User: A phenylalanine sits in a loop of XisI, a protein from Cyanobacteriota, with several histidines close by in the sequence. What does a binder need to suit that site? I have a 66-residue minibinder to start from.

Target: METFTGVTNCSTALLQILKNYCNILNRHKNNSINNTVISKIIVSDDKTRYLVIREGWKDTQRIHSLIFDAEIRNNKIWLHHDGLDYGITEELLAAGIPKEQIVLAFHPPHIRQHTGYGIS

Starting binder: MSKEREESFEELLKFLARRNKQDAETLLRMYEELGEEEFKKHAKELFGSYSAEFREKAIEKLEKIQ

In silico complex, binder last:
């Protein structure tokens, strides 16, 4: 069964970057009785979908928002939402993922042809 | 292209670059490759993934480009 060839390489790089992002964000959080907000990584069982959720309470305000959403599909990373500070693409490139394997899925396909990244 | 137009474009380019370097690079390619009407249409579509506040400001700067 050849279900994870290539996916493992992308998933390892992606997960390492997201873990570092969340560690930094959560390390410097001010803990008060009025603020329980934390950032968490959620990975699908088949390891093809990677989310970062920011959730908790600020006083009586419920915080629950999607910070990041990527899908590994056809040996490419499909960025459905990239709410990381400065974006994730430069860190992916630095980790050795070529531009052709990164799809800016939050843009319509005809805009993607102008990005220099993968189209589909 | 007039000096006023180029200055307005550079203002928009810098505004995008503060939050998204890839989109600023994309905007530059579109500016250089497309005619004015198609550039503005594609730029608005590029802004479609932004928050409402950021998108509104980007559109304001886009419309200053003559």
């Amino acid at each position: 069964m050849e279900t994870f060839t290539g996916v493992t390489n992308c998933s390892t790089a992606l997960l390492q970057i997201l873990k570092n992002y969340c560690n930094i964000l959560n390390r410097h959080k001010n803990n008060s009785i009025n603020n329980t907000v934390i950032s968490k990584i959620i990975v699908s069982d088949d390891k093809t979908r990677y989310l970062v959720i920011r959730e908790g309470w600020k006083d009586t305000q419920r915080i629950h928002s999607l910070i990041f959403d990527a899908e590994i599909r056809n040996n490419k990373i499909w960025l459905h939402h990239d709410g990381l500070d400065y974006g994730i693409t430069e860190e992916l490139l630095a980790a050795g993922i070529p531009k052709e394997q990164i799809v800016l899925a939050f843009h319509p396909p005809h805009i993607r042809q102008h990005t220099g990244y993968g189209i589909s | 292209m007039s000096k006023e137009r180029e200055e307005s474009f550079e203002e928009l380019l810098k505004f995008l670059a503060r939050r998204n370097k890839q989109d600023a690079e994309t905007l530059l390619r579109m500016y250089e490759e497309l005619g004015e009407e198609e550039f503005k249409k594609h730029a608005k579509e590029l802004f479609g993934s932004y928050s409402a506040e950021f998108r509104e400001k980007a559109i304001e700067k886009l419309e200053k480009i003559q």

Model: We can follow a series of swaps, each trial made on the running best and compared with it. Every structure and verdict on binding here comes from computation, not experiment.

User: What happens with R29M+L46H?

Model: The binder's Arg29 is in helix 2 and Leu46 in helix 3. Neither has known partners, because the starting design cannot be placed reliably on the target. The variant comes out behind in the prediction. Its position is uncertain too, so contacts offer no explanation.

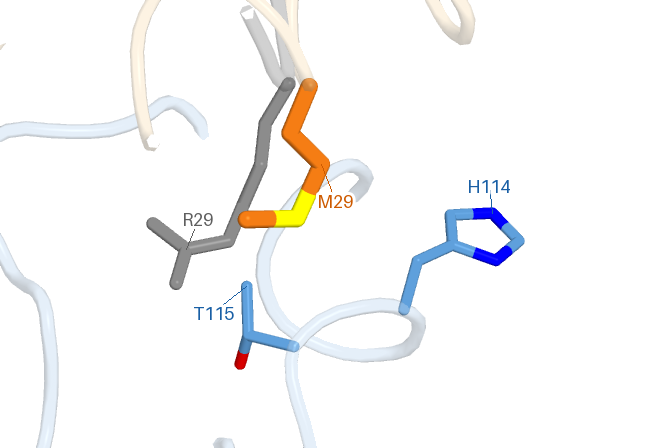
R29M near target His114 and Thr115, with the old binder laid onto the new pose; old side chains are gray, new ones orange and target residues blue. The close-ups each come from a single predicted structure, whose polar contacts are dashed; the discussion ignores those that don't recur across predictions.

User: And E45R?

Model: This reverses the charge of binder Glu45, in helix 3, whose contacts are unknown. Computed binding goes down. Acid seems preferable to arginine here, though no dependable pose shows why.

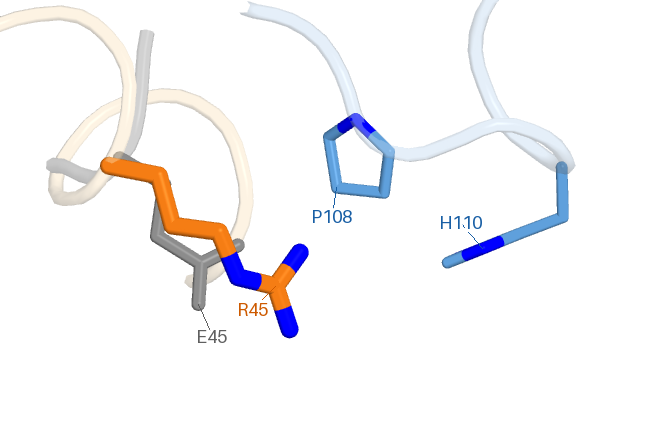
E45R near target Pro108 and His110, with the old binder laid onto the new pose.

User: How does D23N+M30Y fare?

Model: Binder Asp23 and Met30 lie in helix 2, without established partners. The pair is inferior by the score. One swap removes a charge and the other adds an aromatic ring, but the binder remains unplaced and neither can be singled out.

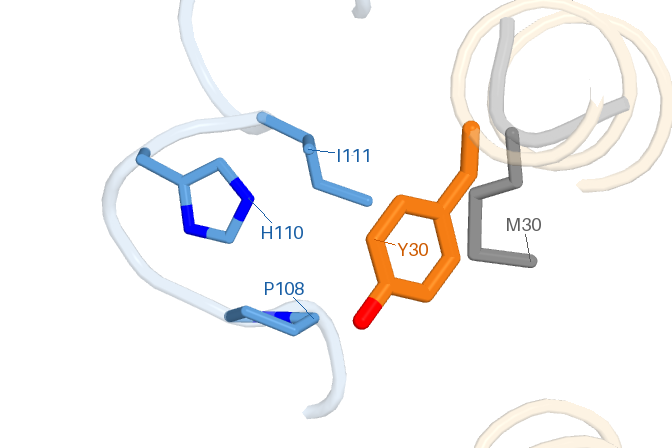
M30Y near target Pro108, His110 and Ile111, with the old binder laid onto the new pose.

User: What about T26N+E45S?

Model: Binder Thr26 in helix 2 and Glu45, neither with known contacts, give way to small polar residues. Predicted affinity is lower. The pose stays unsettled and the cause unclear.

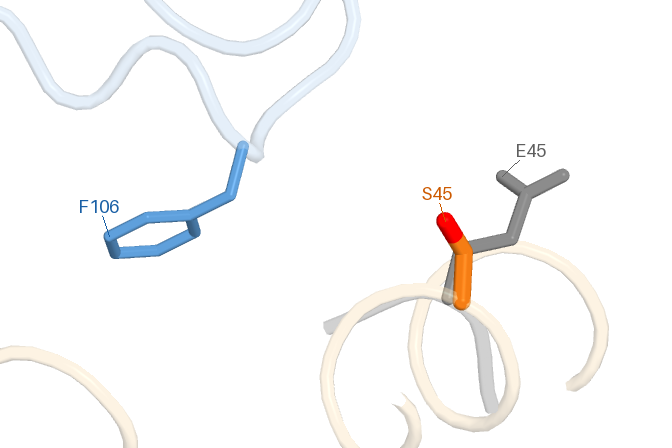
E45S near target Phe106, with the old binder laid onto the new pose.

User: What does L46T do?

Model: It makes binder Leu46, whose partners are unknown, smaller and more polar. Computed binding is about level. No reliable pose emerges, and the starting design remains the running best.

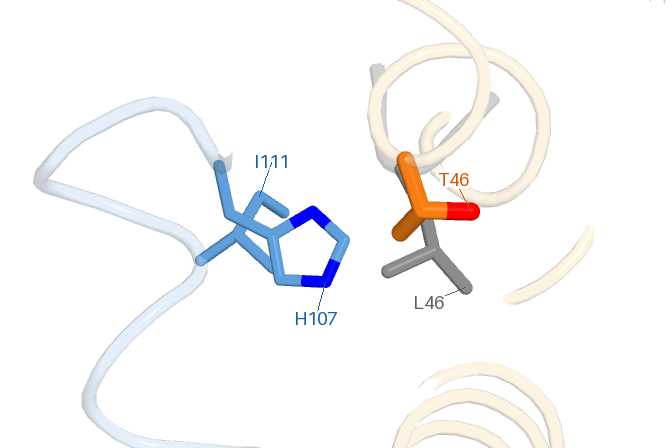
L46T with target His107 and Ile111.

User: And T26H+R29S?

Model: Both binder residues are in helix 2, with no contacts to go on. The prediction puts this variant behind. It adds a ring and removes a long positive side chain, but without a trustworthy pose the reason is open.

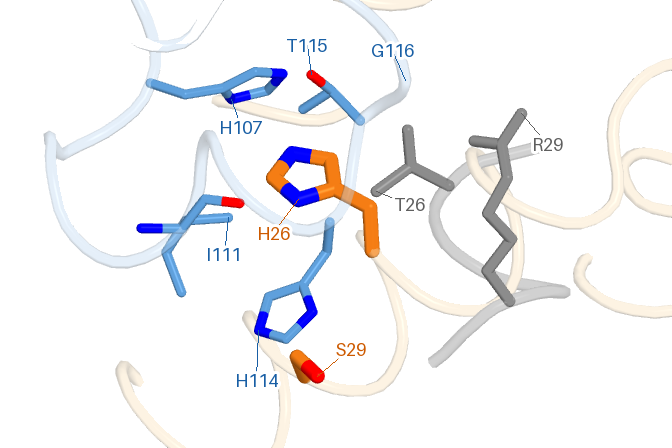
T26H+R29S with target His107, Ile111, His114, Thr115 and Gly116.

User: What comes of E32D?

Model: Binder Glu32, in helix 2 and without known partners, is shortened but keeps its charge. The score is essentially unchanged. Placement is still uncertain, and the swap is not kept.

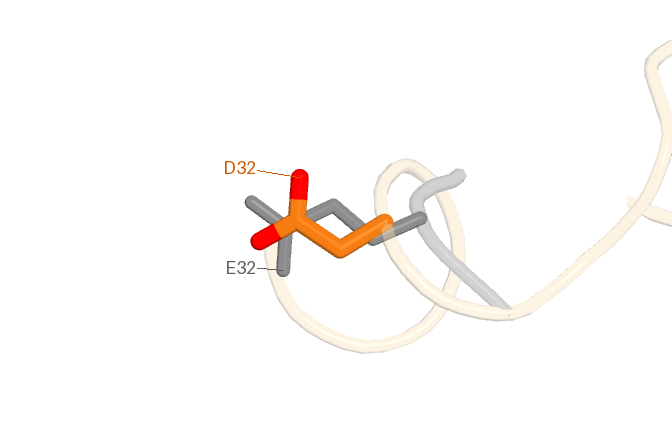
E32D, with no target residue close enough to be drawn.

User: How about R19K+N20R?

Model: Binder Arg19 is in helix 1 and Asn20 in the following loop, neither with defined contacts. The variant comes out ahead in the prediction and becomes the running best.

There is now a credible pose. Arg20 hydrogen-bonds to the backbone of target Asp82 and rests against Asp82 and Phe106, while Lys19 grazes target Leu84, Tyr86 and Gly87. Arginine's reach and its hydrogen-bond donors suit backbone carbonyls, so it may anchor the binder, although the two swaps are not separated.

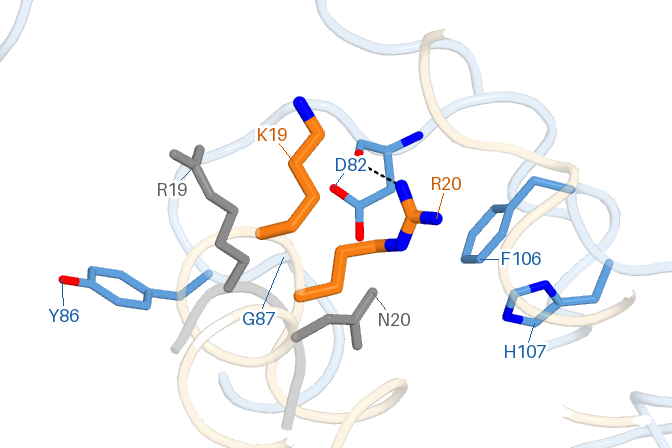
R19K+N20R with target Asp82, Tyr86, Gly87, Phe106 and His107.

User: What happens with K21Y?

Model: Binder Lys21, in helix 2, lies against target Glu90. With tyrosine there, computed binding goes down sharply. The binder loses its defined position. A flexible, positive side chain probably suits that acidic neighbour better than a bulky neutral ring.

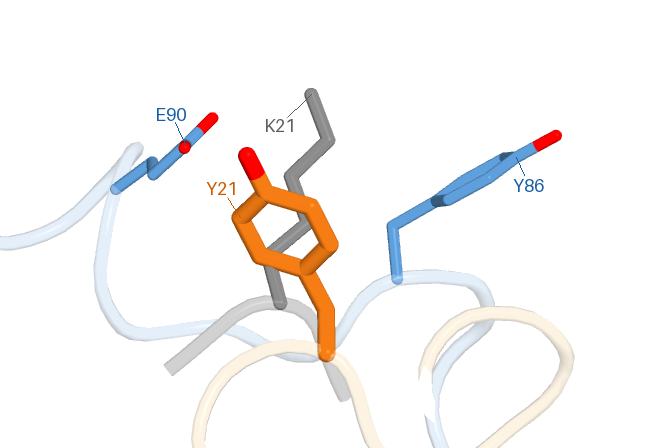
K21Y with target Tyr86 and Glu90.

User: And R20N+H42Y?

Model: Binder Arg20 holds the backbone of target Asp82 and touches Phe106, while binder His42, in helix 3, rests on target His110 and Ile111. The modelled interface deteriorates.

Asn20 makes no lasting contact. Tyr42 keeps the old partners and adds target His114, which also gains a hydrogen bond from binder Glu33. Those gains apparently cannot make up for losing arginine's reach, though the tyrosine may carry a cost of its own.

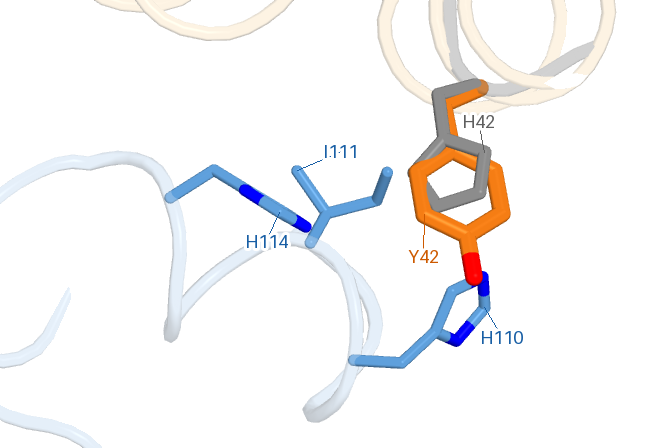
H42Y with target His110, Ile111 and His114.

User: What about K19M+E45L?

Model: Binder Lys19 brushes target Leu84, Tyr86 and Gly87, and binder Glu45 sits against target His110 and Ile111. This variant is inferior by the score. Its placement becomes unreliable. Both swaps trade charge for a hydrophobic side chain, so either position may prefer a charged residue, which would fit the earlier results at Glu45.

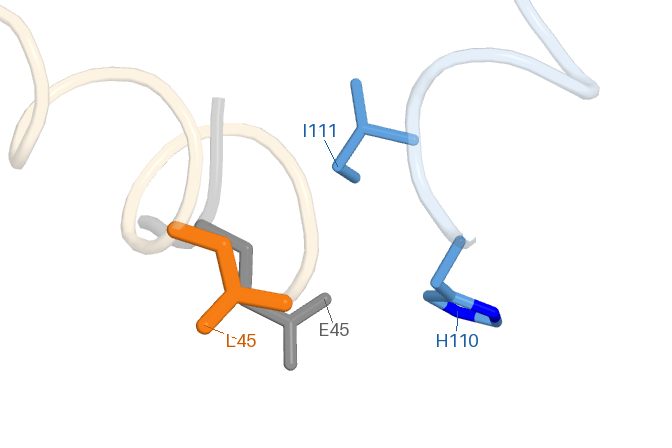
E45L with target His110 and Ile111, the variant laid onto the earlier design's pose.

User: How does K21E+R29E do?

Model: Binder Lys21 contacts target Glu90, and binder Arg29 hydrogen-bonds to the backbone of target His114. Predicted affinity is much lower. No dependable pose survives. Glu21 would plausibly repel Glu90, and Glu29 cannot donate arginine's hydrogen bond, so both could contribute.

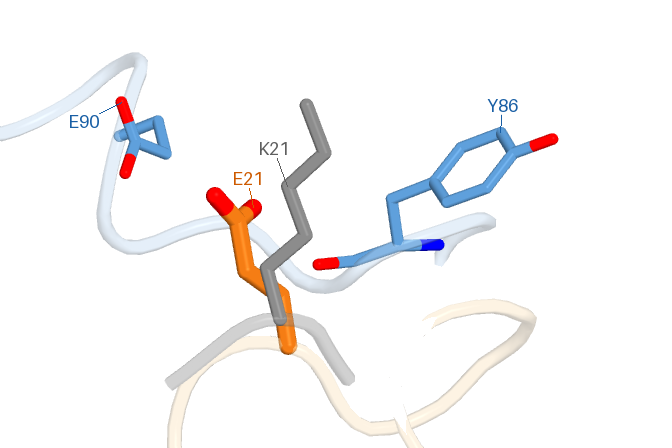
K21E with target Tyr86 and Glu90, the variant laid onto the earlier design's pose.

User: What does E33D+S49P give?

Model: Binder Glu33, in helix 2, only skims target His114, and Ser49, in the loop after helix 3, leans on target Phe106. The modelled interface improves, making this the running best.

Asp33 hydrogen-bonds to His114 and packs against it, while Pro49 meets both Phe106 and target His107. The shorter acid may be better placed, and proline offers a rigid nonpolar surface to the rings, but the credit cannot be divided.

Elsewhere, binder Arg20 leaves Phe106 and adds hydrogen bonds to the backbone of target Leu84 and Asp85. Binder Gln22 switches from packing to hydrogen bonding with target Thr89, and binder Glu25 no longer crowds the like charge of target Glu90.

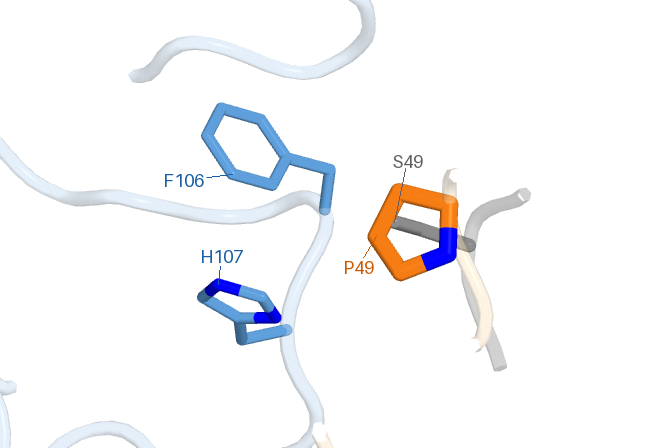
S49P with target Phe106 and His107.

User: And D33A+H42L?

Model: Binder Asp33 has that bond to target His114, while binder His42 now only lightly meets target His110 and Ile111. Computed binding goes down.

Ala33 has no stable partner, and binder Arg20 loses its bonds to target Leu84 and Asp85 and its contact with Gly87. Leu42 does pack against Ile111 and His114, binder Glu45 settles against His110, and binder Lys21 forms a salt bridge with target Glu90. However, binder Arg29 approaches the like-charged target Lys99. The lost hydrogen bonds probably outweigh the gains.

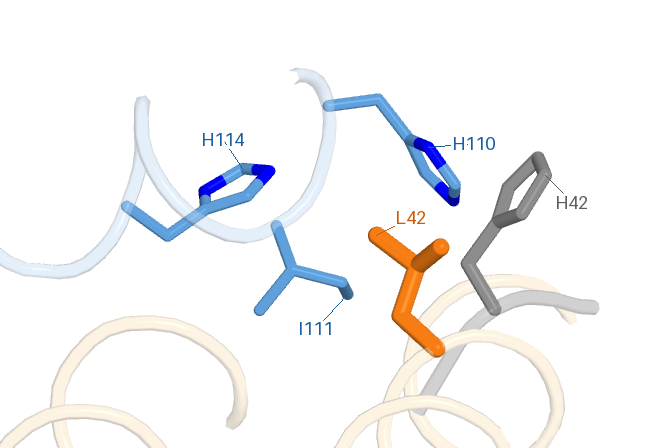
H42L with target His110, Ile111 and His114.

User: What happens with L46V?

Model: Binder Leu46 rests on target His107. Valine is superior by the score and joins the running best.

Val46 itself makes only slight contact with His107 and target Ile111, so its own packing does not explain the result. Binder Lys19 now packs on target Tyr86, and Arg29 on target Thr115. Against that, Arg29 loses its bond to the His114 backbone and nears target Lys99, and binder Arg20 leaves target Gly87. A smaller nonpolar side chain may let the helices settle differently. Threonine, of similar size, made little difference, but it is polar and was tried in a binder with no settled pose.

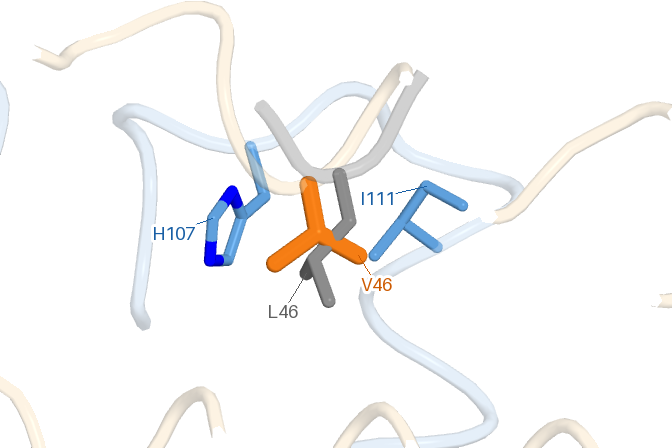
L46V with target His107 and Ile111.

User: How about R29N+V46N?

Model: Binder Arg29 lies against target His114 and Thr115 and hydrogen-bonds to the Thr115 backbone, despite being near Lys99. Binder Val46 grazes target His107 and Ile111. The variant comes out far behind in the prediction.

The binder can no longer be placed with confidence. Asn29 may be too short to replace arginine, and Asn46 may be too polar beside Ile111. Every variant replacing Arg29 has fared worse, though always with another swap present.

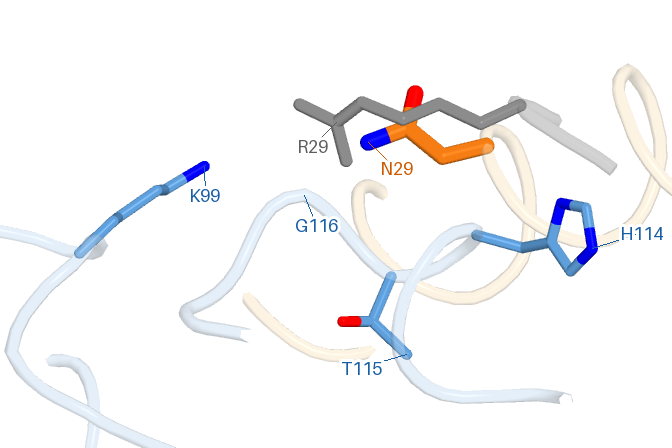
R29N with target Lys99, His114, Thr115 and Gly116.

User: Which design is best overall?

Model: The one carrying R19K+N20R+E33D+L46V+S49P. Its predicted affinity is far higher than the start's, and its interface is modelled with confidence.

Final binder: MSKEREESFEELLKFLARKRKQDAETLLRMYEDLGEEEFKKHAKEVFGPYSAEFREKAIEKLEKIQ

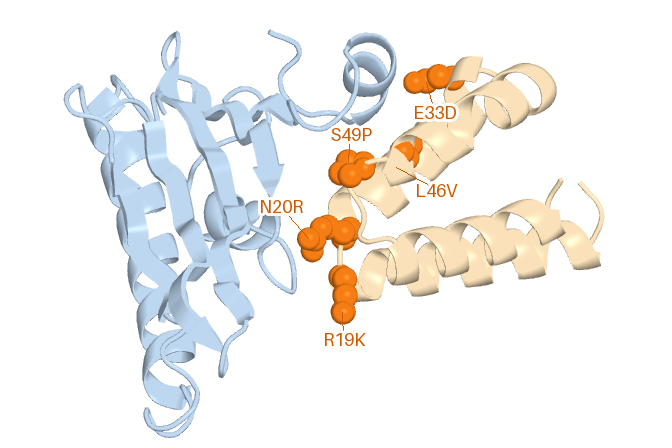
The whole final complex, with the target pale blue, the binder pale orange and side chains that differ from the start as orange spheres.

User: So what does this target want from a binder?

Model: The predictions favor a long hydrogen-bond donor, arginine, at binder position 20 to reach the backbone of target Asp82, Leu84 and Asp85. Beside it, they favor lysines at 19 against target Tyr86 and at 21 against target Glu90.

Binder helix 2 carries much of the modelled interface. Its polar Gln22 bonds to target Thr89 and packs on Leu104 and Tyr117. Its acids Asp23, Glu25 and Asp33 pair with target His107, Lys99 and His114 respectively. Binder Thr26 and Arg29 cover target Thr115, while the nonpolar Met30 and Leu34 meet target His114, with Met30 also on Ile111. Several of these were never changed alone, so their individual worth is uncertain.

Further along, the predictions favor glutamate at binder position 45 for target His110, a small nonpolar valine at 46, and proline at 49 against target Phe106 and His107.

They argue most clearly against tyrosine at binder position 21 and arginine at 45. With less certainty, since the swaps came in pairs, they also disfavor an acid at 21, replacing Arg20 or Arg29, and giving up the acid at 33, even where new packing appears elsewhere.